The target is thioredoxin: MYTELTEDTLQNIVNDNEKVVVQYGATWCGNCRIMKPKFKKLAAENEEIPFLYVDAEKLPESRKLATVDNLPTFAIFKNGELVNQVQSNQAESLINLFNELH

The starting binder is a nanobody: QVQLQESGGGLVQAGSSLRLACAATGSTSGIDLMGWYRQAPGKQRGMVAIILIDGSTYYADSVKGRFTISRDNAKNTVYLQMNSLKPEDTATYYCHAGDSNYLPFLGDKYSYWGQGTQVTVSS

Predicted structure:
């Protein structure tokens, strides 16, 4: 299920869910806008898993759960822990990252 | 390396307008966005308006419809037209230039700032 996070509460969400997928972005980021539809599509295909869009500029505590210095960055969490991340504008990279969650 | 110089700040009454300018000098290699951030006392520096090299614009919700960002490529200058000013717009306004793939606050790589210009809006 796709959600845009509005509170700086990503730590709580990753603790409360077995699997979480995150797109870190910003509103002014062009590659983030290109990748958002691809992220939403993957979320619609996996409704049981939280897919969260996190504005890395507005939500600094949620940003700190991964290494986010360029955008977009995608991260996968399992059982409260960061499993892996990728910084890419390619849909294939997002899909390959997601497949690591099993 | 780019240097940014703001101008146009001041003390005005609520409902007034101001126009901020930011002149960029030096190398603009690797820079594809410019914009304005503001910081009120006790608050974090927050985005106000961004303009990308392709002309796309983005605004904070609190200023939409009142503020307009524009660019004069011939002068290498970015402007912020601020209409219908409110006391809550009072802040130091900083010009920012950077790369649209990098967050402005994660170090000094691809992130350039002016010295700031004060805008004070009295009721």

The site spans thioredoxin's loop residues Thr27 to Cys29, Ala56 to Lys58 and Val68 to Leu71, plus helical Asn31, Arg33, Pro60, Glu61, Arg63 and Lys64. Numbering is sequential along each chain, rather than by an antibody scheme, and every swap is in the nanobody. All structures and outcomes here are computed predictions, with no binding measured.

Q: The starting design has no reliable pose, so its contacts are unknown. What does Ser100Met in CDR3 do?

A: It is predicted to diminish binding. The pose stays uncertain, leaving no contacts to explain why.

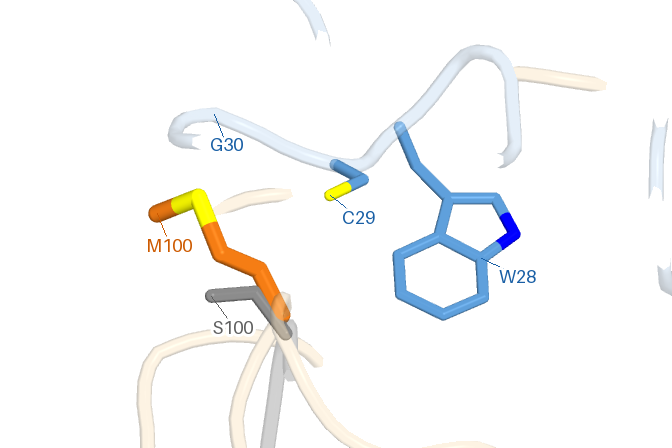
Ser100Met near target Trp28, Cys29 and Gly30, with the old side chain gray, the new one orange and target residues blue. Here and below, any dashes link polar atoms that lie close in one sampled model; some don't hold up in repeat predictions, and the text doesn't count them.

Q: How does Asn101Thr/Leu103Gln/Pro104Arg, all in CDR3, compare with the starting design?

A: It is inferior by the score. The nanobody still cannot be placed with confidence, and no single swap can be blamed.

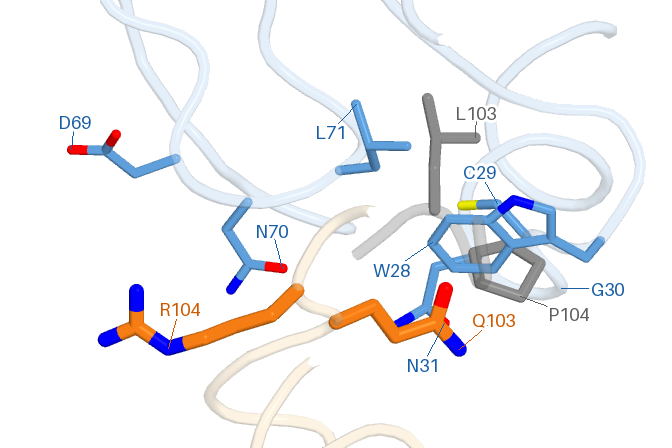
Leu103Gln and Pro104Arg near target Trp28, Asn31 and Asp69 to Leu71, with the old binder overlaid on the new pose.

Q: What about Asn101Asp/Leu103Met/Phe105Asn, in the same loop of the starting design?

A: This variant is predicted to bind more tightly and becomes the best design so far, now with a defined pose. Asp101 hydrogen-bonds to target Asn31 and pairs backbone to backbone with Leu71. Met103 nestles against target Trp28, Ala56, Glu57, Arg63, Val68, Asp69 and Leu71, adding a backbone hydrogen bond to Asp69, while Asn105 grazes Arg63. Flexible methionine plausibly suits this partly hydrophobic pocket, but the three swaps share the credit.

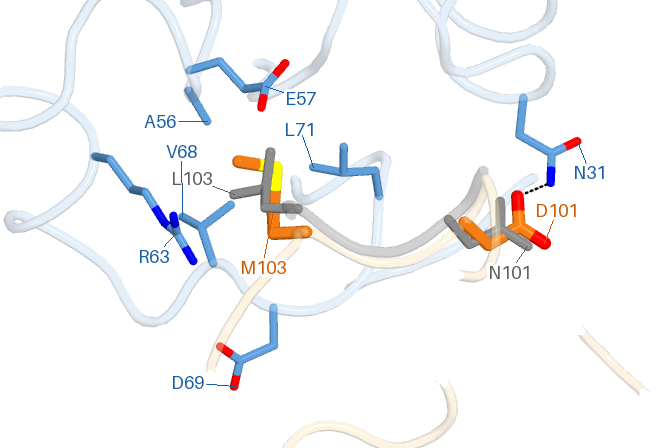
Leu103Met and Asn101Asp with target Asn31, Ala56, Arg63, Asp69 and Leu71.

Q: In this design, Ser100 brushes target Trp28 and Cys29. What follows from Ser100Thr?

A: Predicted binding falls sharply, and the pose becomes uncertain. With methionine also unfavorable earlier, this position may have little room beyond serine.

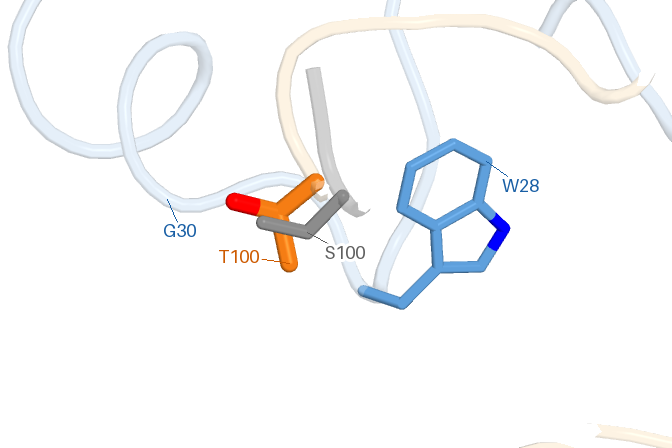
Ser100Thr beside target Trp28 and Gly30.

Q: Tyr58 in CDR2 lies against target Thr27 and Trp28, Tyr102 in CDR3 rests on Asn70, and Met103 occupies its pocket. How does Tyr58Asn/Tyr102Gln/Met103Trp fare?

A: It is far inferior by the score, with no dependable pose. Two aromatic contacts are removed and tryptophan may crowd the pocket, but these effects cannot be separated.

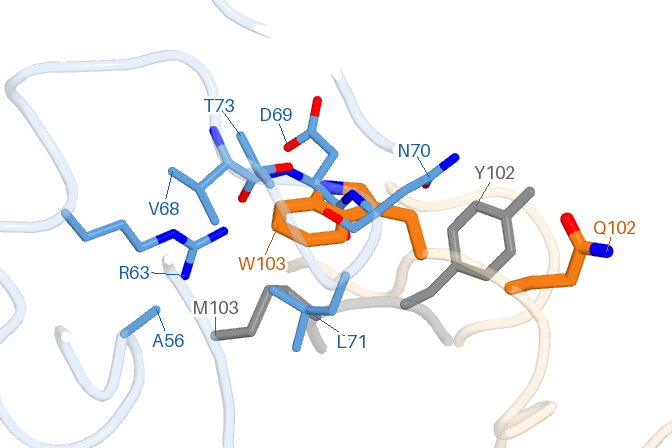
Met103Trp and Tyr102Gln near target Arg63, Asp69, Asn70 and Leu71, with the variant overlaid on the earlier pose.

Q: What happens with Tyr58Arg alone, replacing the ring against target Thr27 and Trp28?

A: The variant is predicted to bind much more weakly and has no settled pose. Arginine can stack on tryptophan, but here it seems a poor substitute for tyrosine's rigid ring.

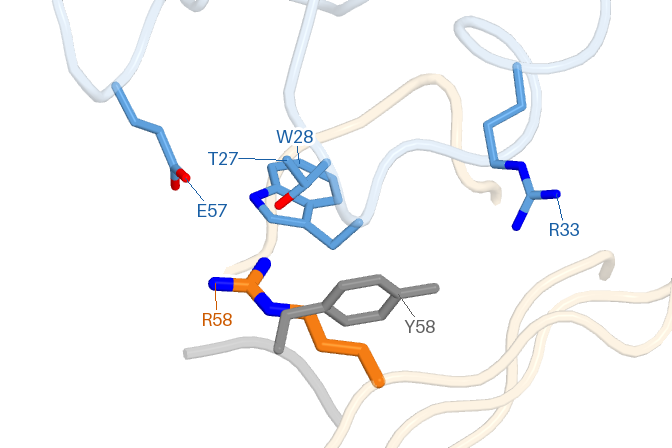
Tyr58Arg with target Thr27, Trp28, Arg33 and Glu57.

Q: Leu33 in CDR1 and Ile50 in CDR2 press against target Trp28, which Leu52 in CDR2 only skims. What does Leu33Ile/Ile50Thr/Leu52Trp do?

A: It is predicted to diminish binding greatly, and the pose is no longer reliable. Reshaping three neighbors of the same tryptophan probably spoils their fit, though any one could be responsible.

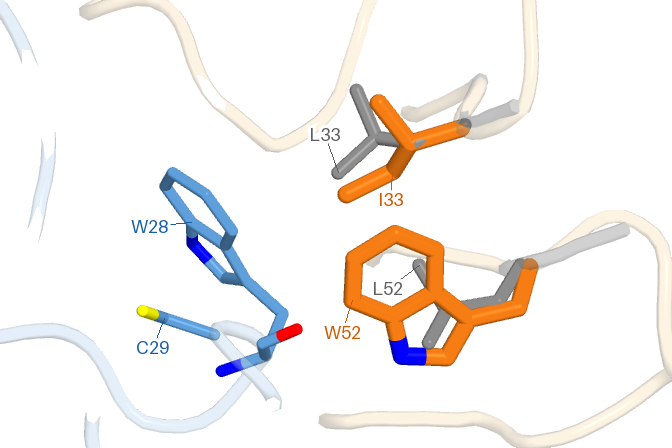
Leu52Trp and Leu33Ile near target Trp28 and Cys29, with the variant overlaid on the earlier pose.

Q: Met103 reaches from target Trp28 across to Leu71. What is the effect of Met103Ala?

A: The variant is far inferior by the score and lacks a trustworthy pose. Alanine could still form the backbone hydrogen bond, so the likely cost is an emptied pocket.

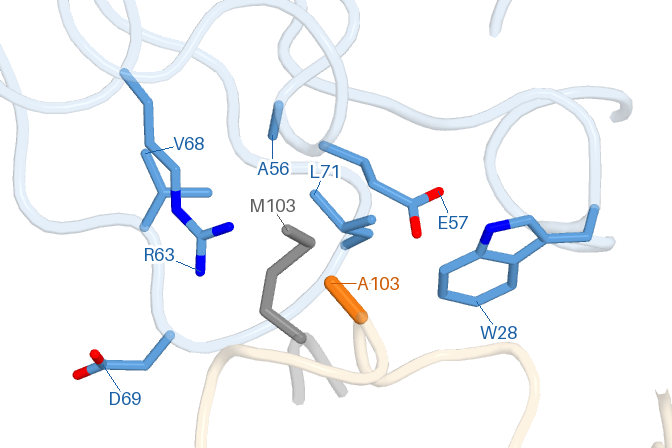
Met103Ala amid target Trp28, Ala56, Arg63, Val68 and Leu71.

Q: How does Tyr58Gly fare, at the contact with target Thr27 and Trp28?

A: Much weaker binding is predicted, again without a clear pose. Glycine offers no side chain and loosens the backbone. Together with the arginine result, this suggests that tyrosine's packing matters.

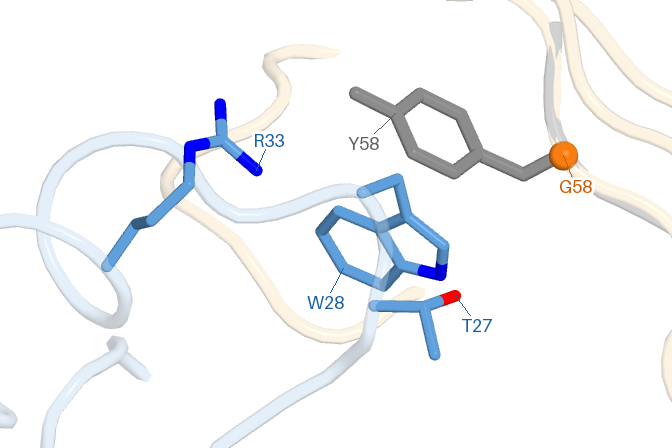
Tyr58Gly near target Thr27, Trp28 and Arg33.

Q: Tyr102 rests against target Asn70. What does Tyr102Arg do?

A: It is predicted to boost binding greatly and is carried into the best design so far. Arg102 hydrogen-bonds to Asn70, and its positive charge probably suits the nearby acidic Asp69 of the target.

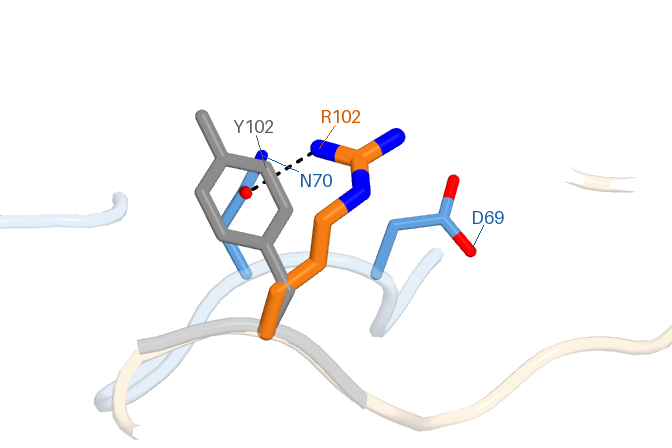
Tyr102Arg beside target Asp69 and Asn70.

Q: With Arg102 present, Met103 keeps the same pocket contacts. How does Met103Ala fare now?

A: It is predicted to bind far more weakly, and the pose again dissolves into uncertainty. Arg102 apparently cannot make up for an unfilled pocket.

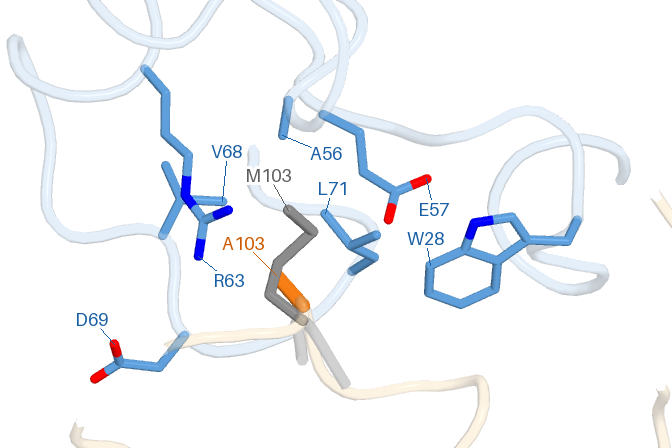
Met103Ala in the Arg102 design, with target Trp28, Ala56, Arg63, Val68 and Leu71.

Q: Leu52 and the CDR3 residue Asp99 lightly touch target Trp28, while Asp101 bonds to Asn31 and Leu71. What comes of Leu52Lys/Asp99Arg/Asp101Ala?

A: By the score, it is far inferior. Lys52 gains a hydrogen bond to the backbone of target Trp28, but Arg99 finds no lasting partner and the binder's Pro104 stops packing on Trp28. Ala101 keeps the backbone bond to Leu71 and loses the bond to Asn31, one plausible cause among several.

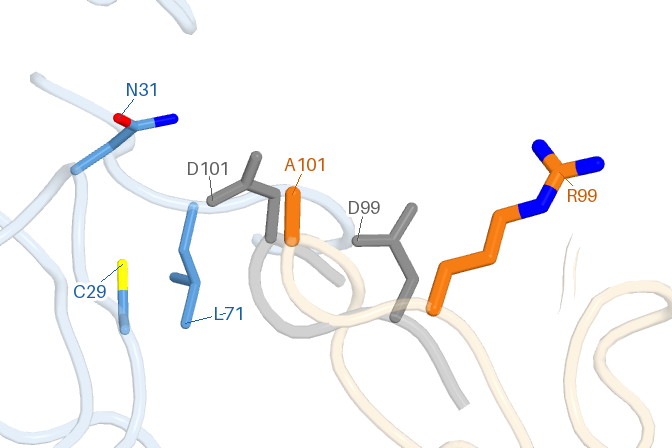
Asp101Ala and Asp99Arg near target Cys29, Asn31 and Leu71.

Q: What about Asp101Phe alone, at the residue bonded to target Asn31 and Leu71?

A: It is predicted to diminish binding severely. The backbone bond to Leu71 survives, but the bond to Asn31 is gone. Small alanine and bulky phenylalanine both lack a hydrogen-bond acceptor in the side chain, which suggests that aspartate's polar tip matters.

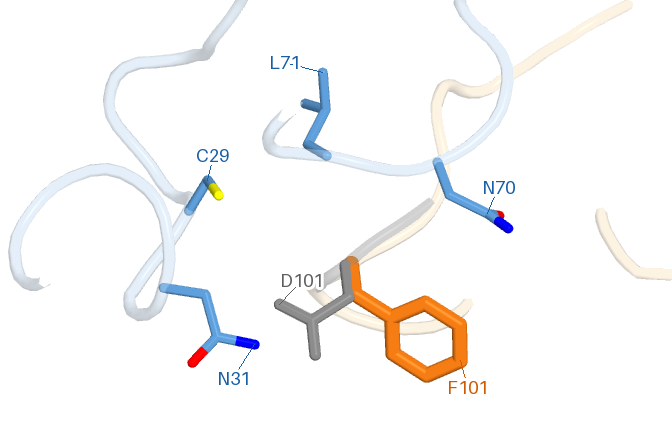
Asp101Phe with target Cys29, Asn31, Asn70 and Leu71.

Q: Arg102 hydrogen-bonds to target Asn70. What does Arg102Ser do?

A: Predicted binding is much weaker. Serine still bonds to Asn70, so that bond alone does not explain arginine's value. The binder's Asp108 now sits close to target Asp69, and these like charges may repel without arginine to offset them.

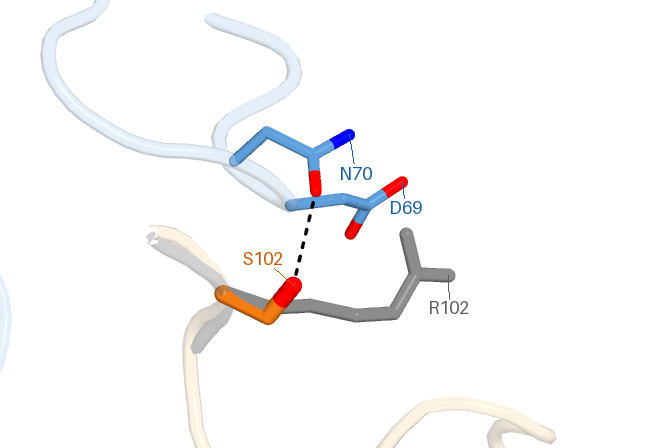
Arg102Ser beside target Asp69 and Asn70.

Q: And Arg102Lys, at the same contact with target Asn70?

A: Predicted binding is essentially unchanged, and Arg102 stays. Lysine also bonds to Asn70. Since both outperform tyrosine and serine, a long, positive side chain seems to be what counts.

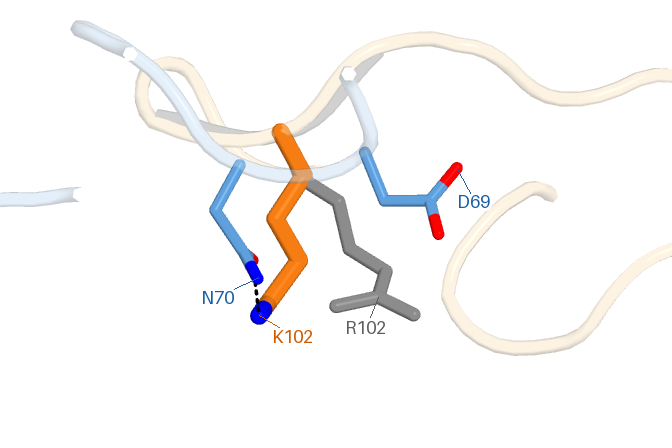
Arg102Lys beside target Asp69 and Asn70.

Q: Leu33 in CDR1 sits against target Trp28. How does Leu33Lys fare?

A: It is superior by the score and joins the best design so far. Lys33 still packs on Trp28, while Arg102 gains contact with target Asp69 and Pro104 eases off Trp28. Lysine's carbon chain can lie along the ring with its charge near the aromatic face, a possible benefit that the contacts do not establish.

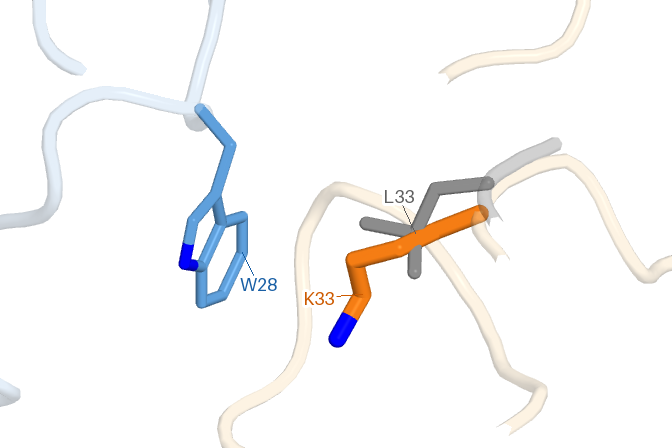
Leu33Lys against target Trp28.

Q: Lys33 packs on target Trp28, Ser100 brushes Trp28 and Cys29, and Pro104 grazes Trp28 and Glu57. What does Lys33Arg/Ser100Asp/Pro104Arg do?

A: This variant is predicted to bind far more weakly, with no reliable pose. Aspartate may crowd position 100, and losing proline may loosen CDR3, but none of the three swaps is tested alone.

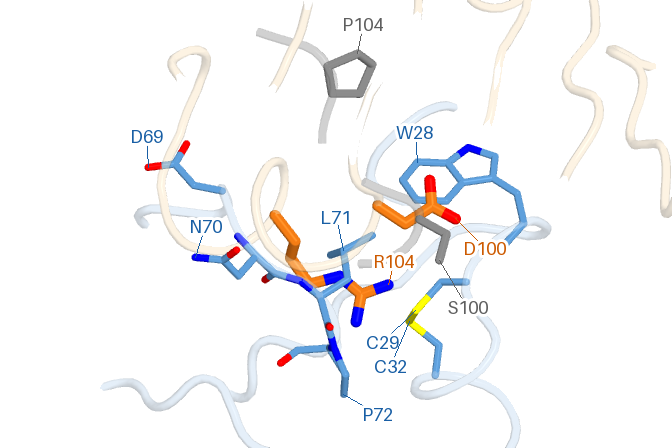
Ser100Asp and Pro104Arg near target Trp28, Cys29 and Asp69 to Pro72, with the variant overlaid on the earlier pose.

The best design overall carries Leu33Lys/Asn101Asp/Tyr102Arg/Leu103Met/Phe105Asn. It has a confidently modelled interface and is predicted to bind far more tightly than the start.

Its sequence is: QVQLQESGGGLVQAGSSLRLACAATGSTSGIDKMGWYRQAPGKQRGMVAIILIDGSTYYADSVKGRFTISRDNAKNTVYLQMNSLKPEDTATYYCHAGDSDRMPNLGDKYSYWGQGTQVTVSS

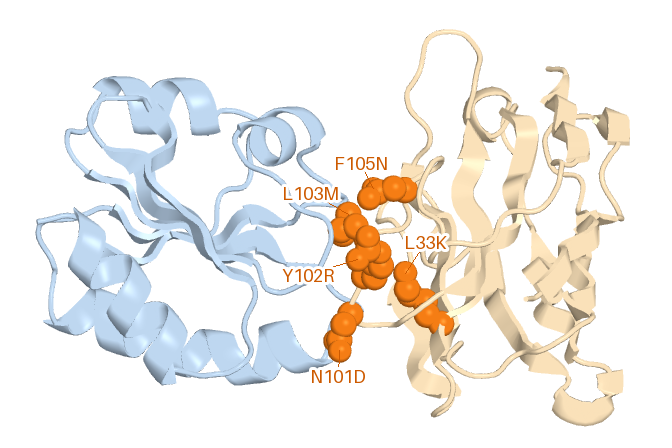
The final complex, with thioredoxin pale blue, the nanobody pale orange and side chains that differ from the start as orange spheres.

Against this target, the predictions favor a CDR3 whose backbone pairs with thioredoxin's Asp69 and Leu71. The binder does best with aspartate at 101 to accept a bond from target Asn31, arginine or lysine at 102 beside Asp69 and Asn70, and a long, flexible, hydrophobic methionine at 103 to fill the pocket. They also favor surrounding target Trp28 with Lys33, Ile50 and an aromatic Tyr58.

Further modelled contacts are not tested individually. Asn105 hydrogen-bonds to target Arg63 and Asp69. In the framework, Tyr37 bonds to target Glu57, Met47 packs against it, and Gln44 rests on Pro60 while bonding to Glu61.

The predictions argue against enlarging Ser100, shrinking Met103, removing the Tyr58 ring, making position 101 nonpolar or giving up the positive charge at 102.